Student: Which surface of the target, a metallopeptidase family protein from Geminicoccus, does this nanobody cover? Both chains are numbered sequentially, without antibody numbering.

Target: MDERGWFPPSADDIVRIGQEVLADLPEPFRSPLRDVPIIVQELAGDDLVREMQLENPYDLTGLYAGTPVGLQESREIGSQPDMIFLFRQAILAEWCETDVDFENLVRNVLIHEIAHHFGWSDEDIERVEFG

Starting nanobody: QVQLVESGGGMVQPGGSLRLSCAASGFTFGDRELSWVRRAPGKGPEWVSLISASGDTTYYADSVKGRFTISRDNAKNTLYLQMNSLKPEDTALYYCVKMTLLGGELSPSWGQGTQVTVSS

Folding the sequences together gives this model.
């Protein structure tokens, strides 16, 4: 709490940071995410905790929610869009426990969830982070 | 097949109240948490509230805390959102949302939405 300012980052702050991260991705990684909204929720619900086999909701900082890449034919008619969830209280708790810059923390949560969903290789992740 | 049908929207003046309903079918309603998400004109979706399967635990976005109350009636398979002290910035299309496991990944299901318009 000592150097992080007077007010914790708001949900709107996290949305703004996340949108900037997505906009700054190099191609070919940016285009598939163009229409994927970022939704900041305070905390994961009990269903998510149970279905992801977590010990508690603070273990989940982010989640890419959408149709698996190999099953996307179900999205042709009346399909629901993919979404990226960021869980504000879990992110704030990690930020308070570590000496990580807040914007870098949000970026790392996002990149991890996106990489998991799309199955990015280590080379792909290096291009996104250093590229 | 999961179906979520929102209703209860309308036009109200600032300071007014509305109660939204979401009729649900195609899943065991009492076993699942549910959310309200809204989409204002020209903006992306914004999470509003979440309620646990039992109804015992609720969460709210800061922008609606103290004004909105999420509830559910598991006997009627219906989710509610009581909206009080409405502001013009609450104008949006409101959806109820359920997460569905599809091919080993979580995917959102939501209905057509119900329009709330707050203007003088």

Tutor: It covers strands bearing target I39, L63, A65, M83 and F85, their neighboring loops, and a largely acidic helix around D46 to M52. All structures and binding outcomes here come from computation rather than experiment.

Student: Binder L106, in CDR3, touches target L48, M52 and L63 and shares a backbone hydrogen bond with G66. What does L106A do?

Tutor: Predicted affinity decreases, and no reliable pose emerges. In this version of the loop, leucine may be a necessary hydrophobic anchor.

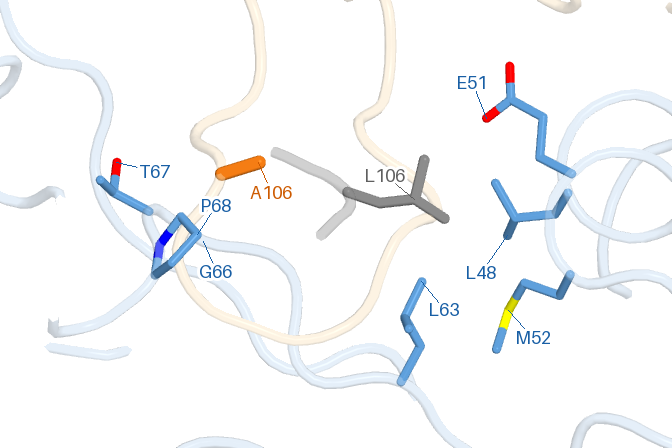
L106A overlaid on the earlier pose near target L48, M52 and L63, with the old side chain gray, the new orange and the target blue. Here and below, any dashes link polar atoms that lie close in one sampled model; the text counts only contacts that most of the models share.

Student: Its neighbor E105 meets target P68 and hydrogen-bonds to H117. What about E105W?

Tutor: The predicted effect is neutral, so the start remains the current lead. The binder sits differently, with tryptophan against target G66, T67 and P68, perhaps offsetting the lost bond.

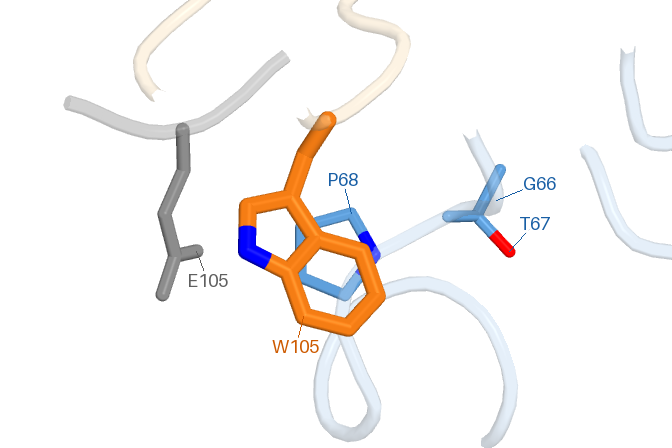
E105W beside target G66, T67 and P68, with the old binder overlaid on the new pose.

Student: Binder L50, in CDR2, grazes target Q41 and G45. What if L50I accompanies L106V, at the leucine touching target L48, M52 and L63?

Tutor: The pair is computed to be unfavorable, with no dependable pose. Both introduce branching near the backbone, which may fit poorly, but neither can be blamed alone.

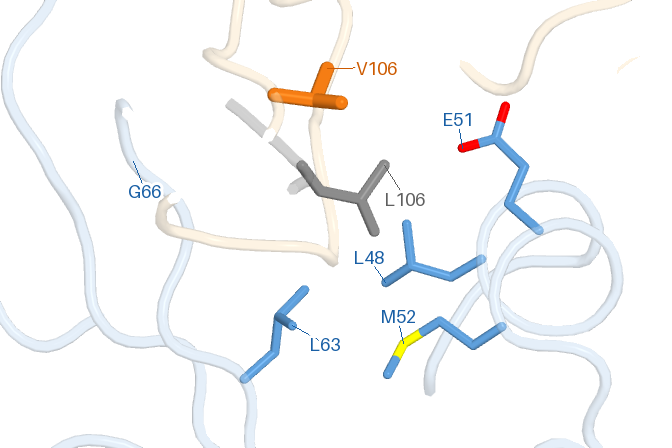
L106V overlaid on the earlier pose near target L48, M52 and L63.

Student: CDR3's P108 rests against target A65 and M83. How does P108A fare?

Tutor: Predicted affinity increases, making this design the current lead. Alanine keeps only the M83 contact, so contacts don't explain the gain. Removing proline's ring may let the loop settle better.

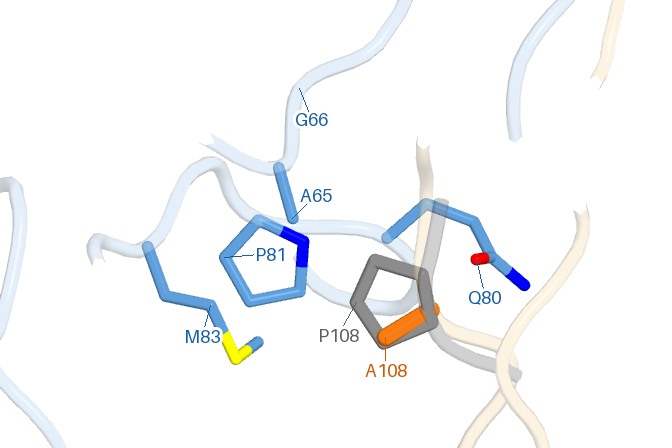
P108A beside target A65 and M83.

Student: In CDR3, L101 brushes target E51 and L102 brushes target P68. What about L101H with L102Y?

Tutor: Predicted affinity holds steady, and neither edit is kept. Histidine still grazes E51 and tyrosine finds no lasting partner, though binder W110 gains a backbone hydrogen bond to target Q80. Both positions seem peripheral here.

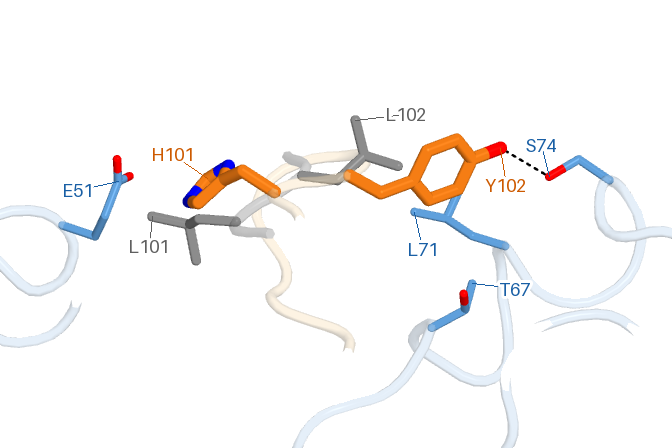
L101H and L102Y with target E51, T67, L71 and S74.

Student: Binder E105 now lies against target P68 and H117, still hydrogen-bonding to the latter. What does E105W do alongside A108?

Tutor: The predicted effect is strongly negative, and the binder cannot be reliably placed. Perhaps the alternative pose that accommodates tryptophan depends on binder P108.

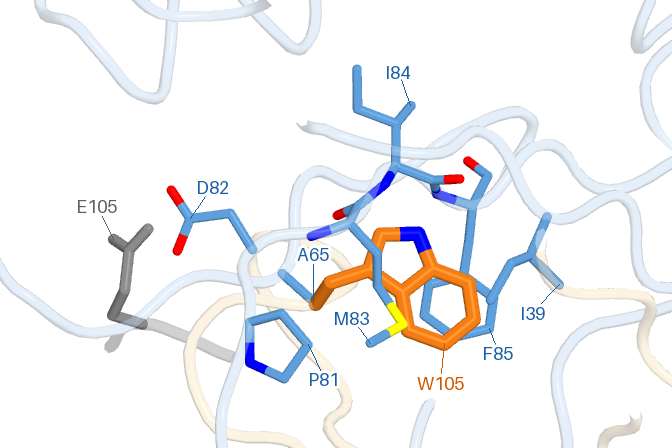
E105W overlaid on the earlier pose, with target I39, A65, M83 and F85.

Student: CDR1's E33 touches target G45 and D47 and hydrogen-bonds to the backbone of D46 and D47, close to D47's like charge. And E33N?

Tutor: Predicted affinity decreases. The binder shifts, putting asparagine against target W120. Removing the charge is apparently insufficient if the replacement cannot sustain the bonds at the helix's start.

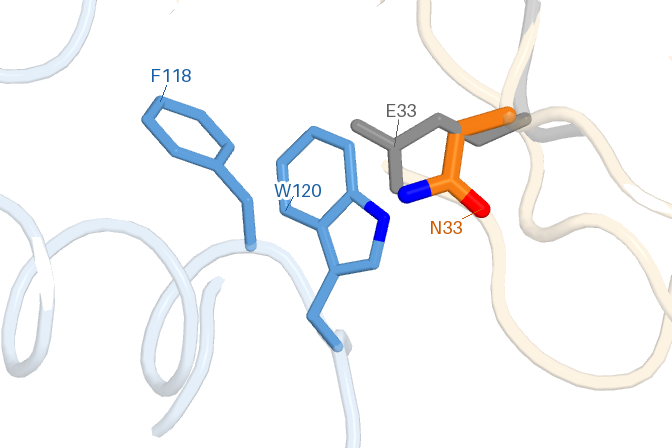
E33N near target F118 and W120, with the old binder overlaid on the new pose.

Student: In the current lead, L106 touches target L48 and L63 and bonds to G66's backbone. What does L106A do here?

Tutor: It is computed to be favorable and is carried forward. Alanine nestles against target L63 and A65 and keeps the G66 bond. Binder L101 reaches target M52, and binder W110 gains hydrogen bonds to target Q80. Only P108A distinguishes this from the earlier L106A design, suggesting that the proline-free loop can settle around a smaller side chain.

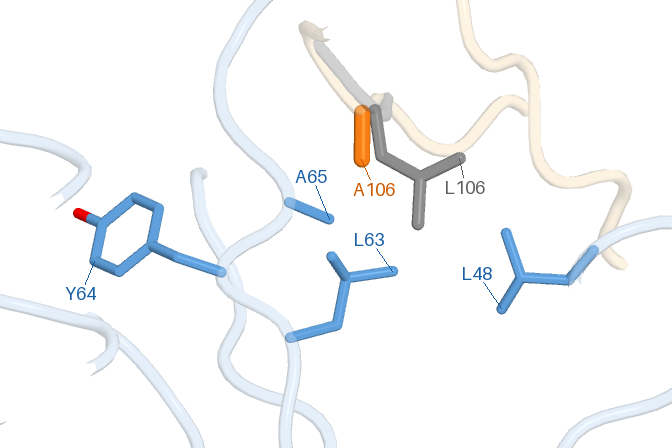
L106A beside target L48, L63, Y64 and A65.

Student: CDR1's R32 forms a salt bridge with target E51, while binder A108 touches target M83. What about R32Y with A108H?

Tutor: Predicted affinity decreases sharply, leaving no credible pose. Tyrosine cannot form that salt bridge, and histidine may crowd the target strands, but their effects aren't separated.

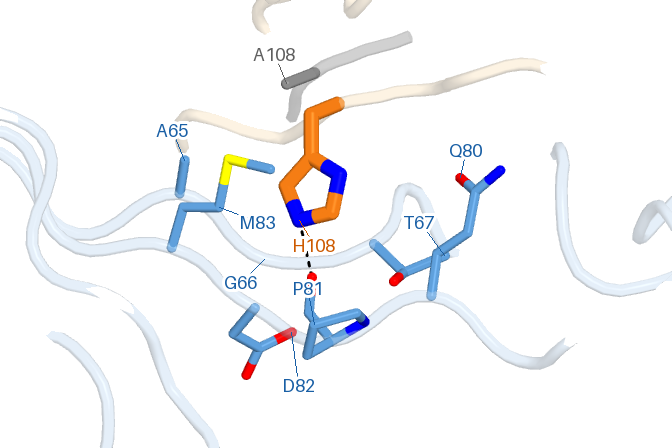
A108H with target A65, Q80 and M83.

Student: Binder E33 still holds the backbone of target D46 and D47, and CDR1's S35 skims target Q41. How do E33R and S35N fare together?

Tutor: They are computed to be highly unfavorable, with no trustworthy placement. Arginine complements the helix's charge but cannot accept hydrogen bonds as glutamate does. The larger residue at 35 could also contribute.

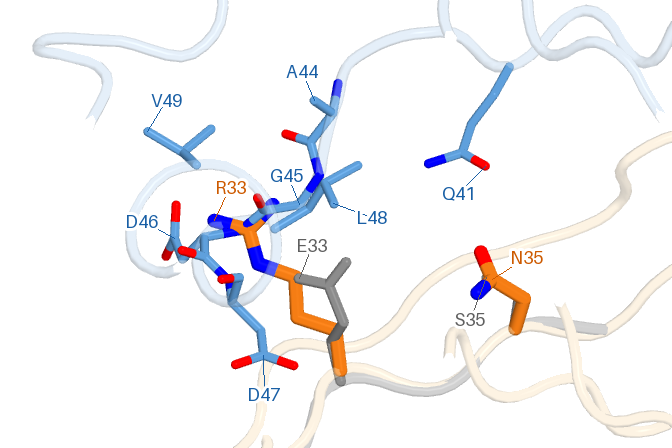
E33R and S35N overlaid on the earlier pose near target Q41, D46 and D47.

Student: And E33H alone, replacing that same backbone-binding glutamate?

Tutor: Predicted affinity decreases greatly, and the pose is unresolved. A rigid ring probably fits badly where the target helix begins.

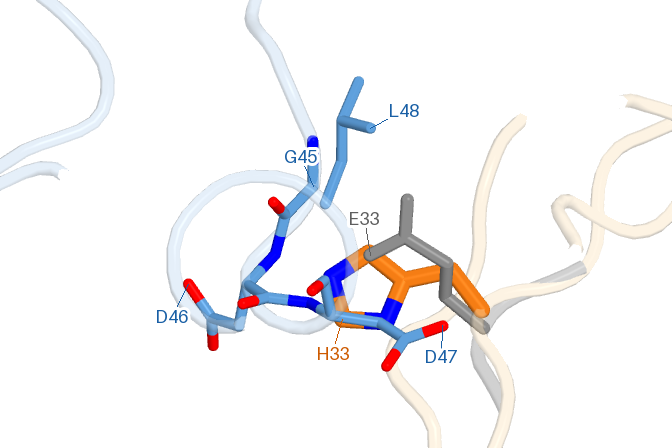
E33H overlaid on the earlier pose near target G45, D46 and D47.

Student: What about R32S with E33S, replacing the partners of target E51 and of the D46 and D47 backbone?

Tutor: The predicted effect is positive, and this becomes the current lead. Binder S32 only grazes target D47, while S33 touches target G45 and hydrogen-bonds to D47 through backbone and side chain. Binder D31 and A53 gain backbone hydrogen bonds to target R50 and D46, respectively. Serine at 33 plausibly permits close bonding without charge repulsion, though this design changes both positions.

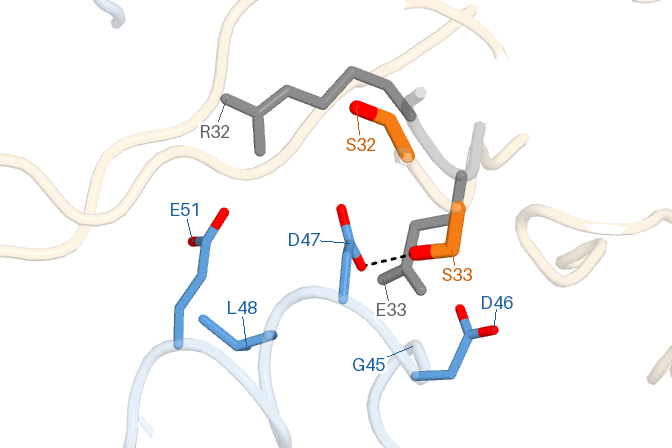
R32S and E33S beside target G45, D46, D47 and E51.

Student: In CDR2, L50 now contacts target G45, and Y59 lies along target E42 and L43. What follows from L50Y with Y59F?

Tutor: A large decrease in predicted affinity, without a convincing pose. Added bulk at 50 or the missing hydroxyl at 59 could be responsible.

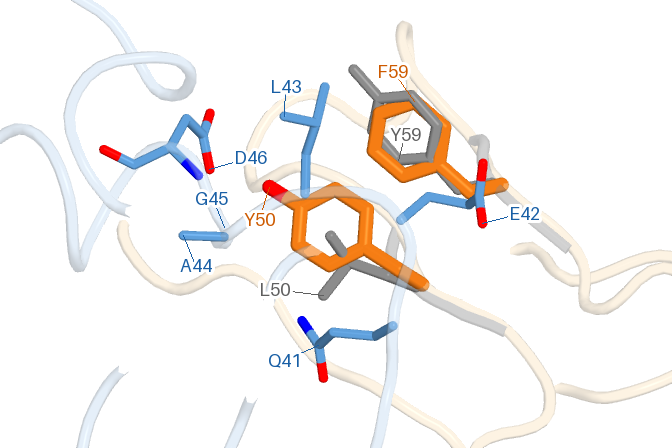
L50Y and Y59F overlaid on the earlier pose near target E42, L43 and G45.

Student: CDR3's M99 leans on target F85. What does M99L change?

Tutor: Predicted affinity is essentially unchanged, so methionine stays. Leucine also meets F85, and binder L101 gains contact with target L48. Either hydrophobic side chain seems adequate.

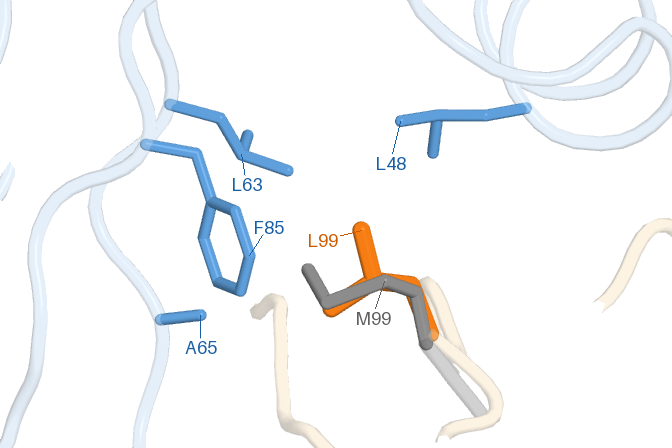
M99L among target L48, L63, A65 and F85.

Student: And Y59K, replacing the ring against target E42 and L43?

Tutor: That is computed to be very unfavorable, with no well-defined pose. Any attraction to E42 apparently cannot replace tyrosine's broad, flat surface.

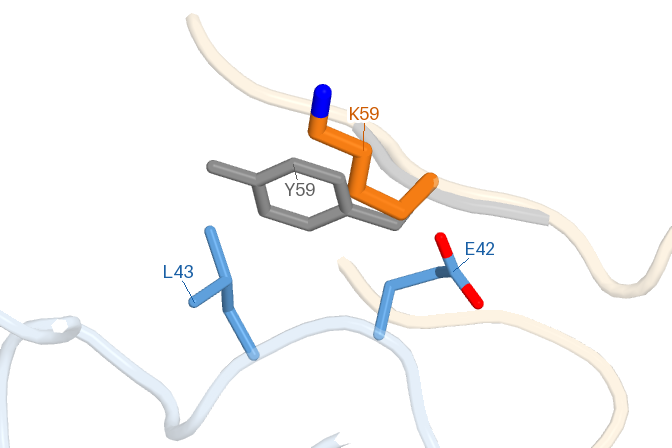
Y59K overlaid on the earlier pose near target E42 and L43.

Student: Binder S35 lightly touches target Q41, and CDR3's S109 has no consistent partner. What about S35G with S109V?

Tutor: The predicted effect is strongly negative, and placement is uncertain. The contacts don't explain it, though either serine might support the binder's own shape.

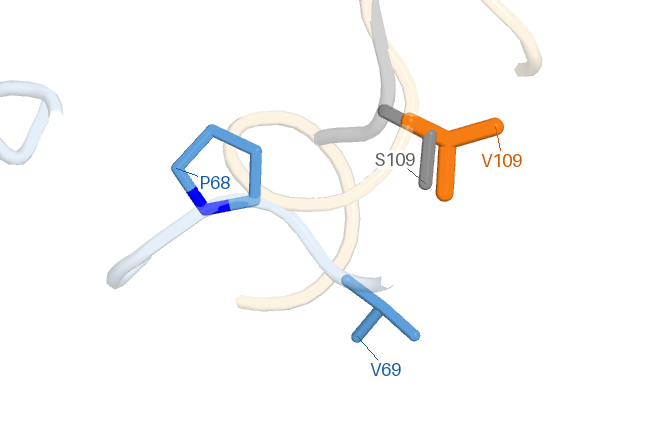
S109V overlaid on the earlier pose near target P68 and V69.

Student: Binder S32 just brushes target D47. What happens with S32R?

Tutor: The edit is computed to be neutral and isn't kept. Arginine forms salt bridges with target D47 and E51, perhaps offset by repulsion from target R50. Since either residue serves at 32, E33S probably drives the earlier paired gain.

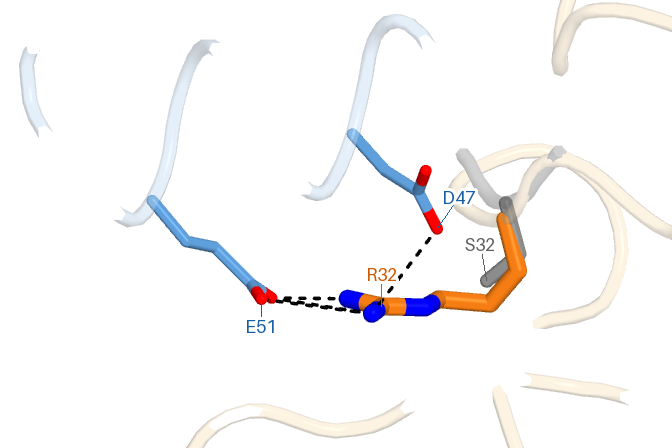
S32R beside target D47 and E51.

Student: Which design comes out best overall?

Tutor: The one carrying R32S, E33S, L106A and P108A, whose predicted affinity is far above the start's and whose interface is modelled with confidence.

Final nanobody: QVQLVESGGGMVQPGGSLRLSCAASGFTFGDSSLSWVRRAPGKGPEWVSLISASGDTTYYADSVKGRFTISRDNAKNTLYLQMNSLKPEDTALYYCVKMTLLGGEASASWGQGTQVTVSS

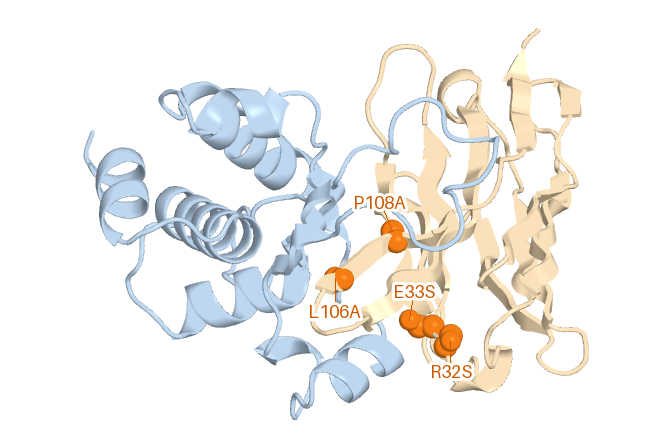
The final complex, with the target pale blue, the binder pale orange and side chains differing from the start as orange spheres.

Student: So what does this target want from a binder?

Tutor: The predictions favor a small, neutral hydrogen-bonding residue, serine, at binder 33, facing target G45 and D47. They favor alanine at binder 108 and, in its company, at 106, preserving the backbone bond to target G66.

Larger hydrophobic or aromatic residues carry much of the remaining modelled interface: binder Y59 on target E42 and L43, methionine or leucine at 99 on target F85, and binder L101 on target E51 and M52. Framework P45, W47 and W110 cover the target's strands, though no edit tests them.

The predictions argue against histidine or asparagine at binder 33, lysine at 59, and tryptophan at 105 alongside A108. Bulk at 50 or 108 and edits at 35 or 109 are suspect, but only from paired edits. Extra salt bridges at 32 bring no predicted gain, suggesting that close fit matters more here than matching the target's charge.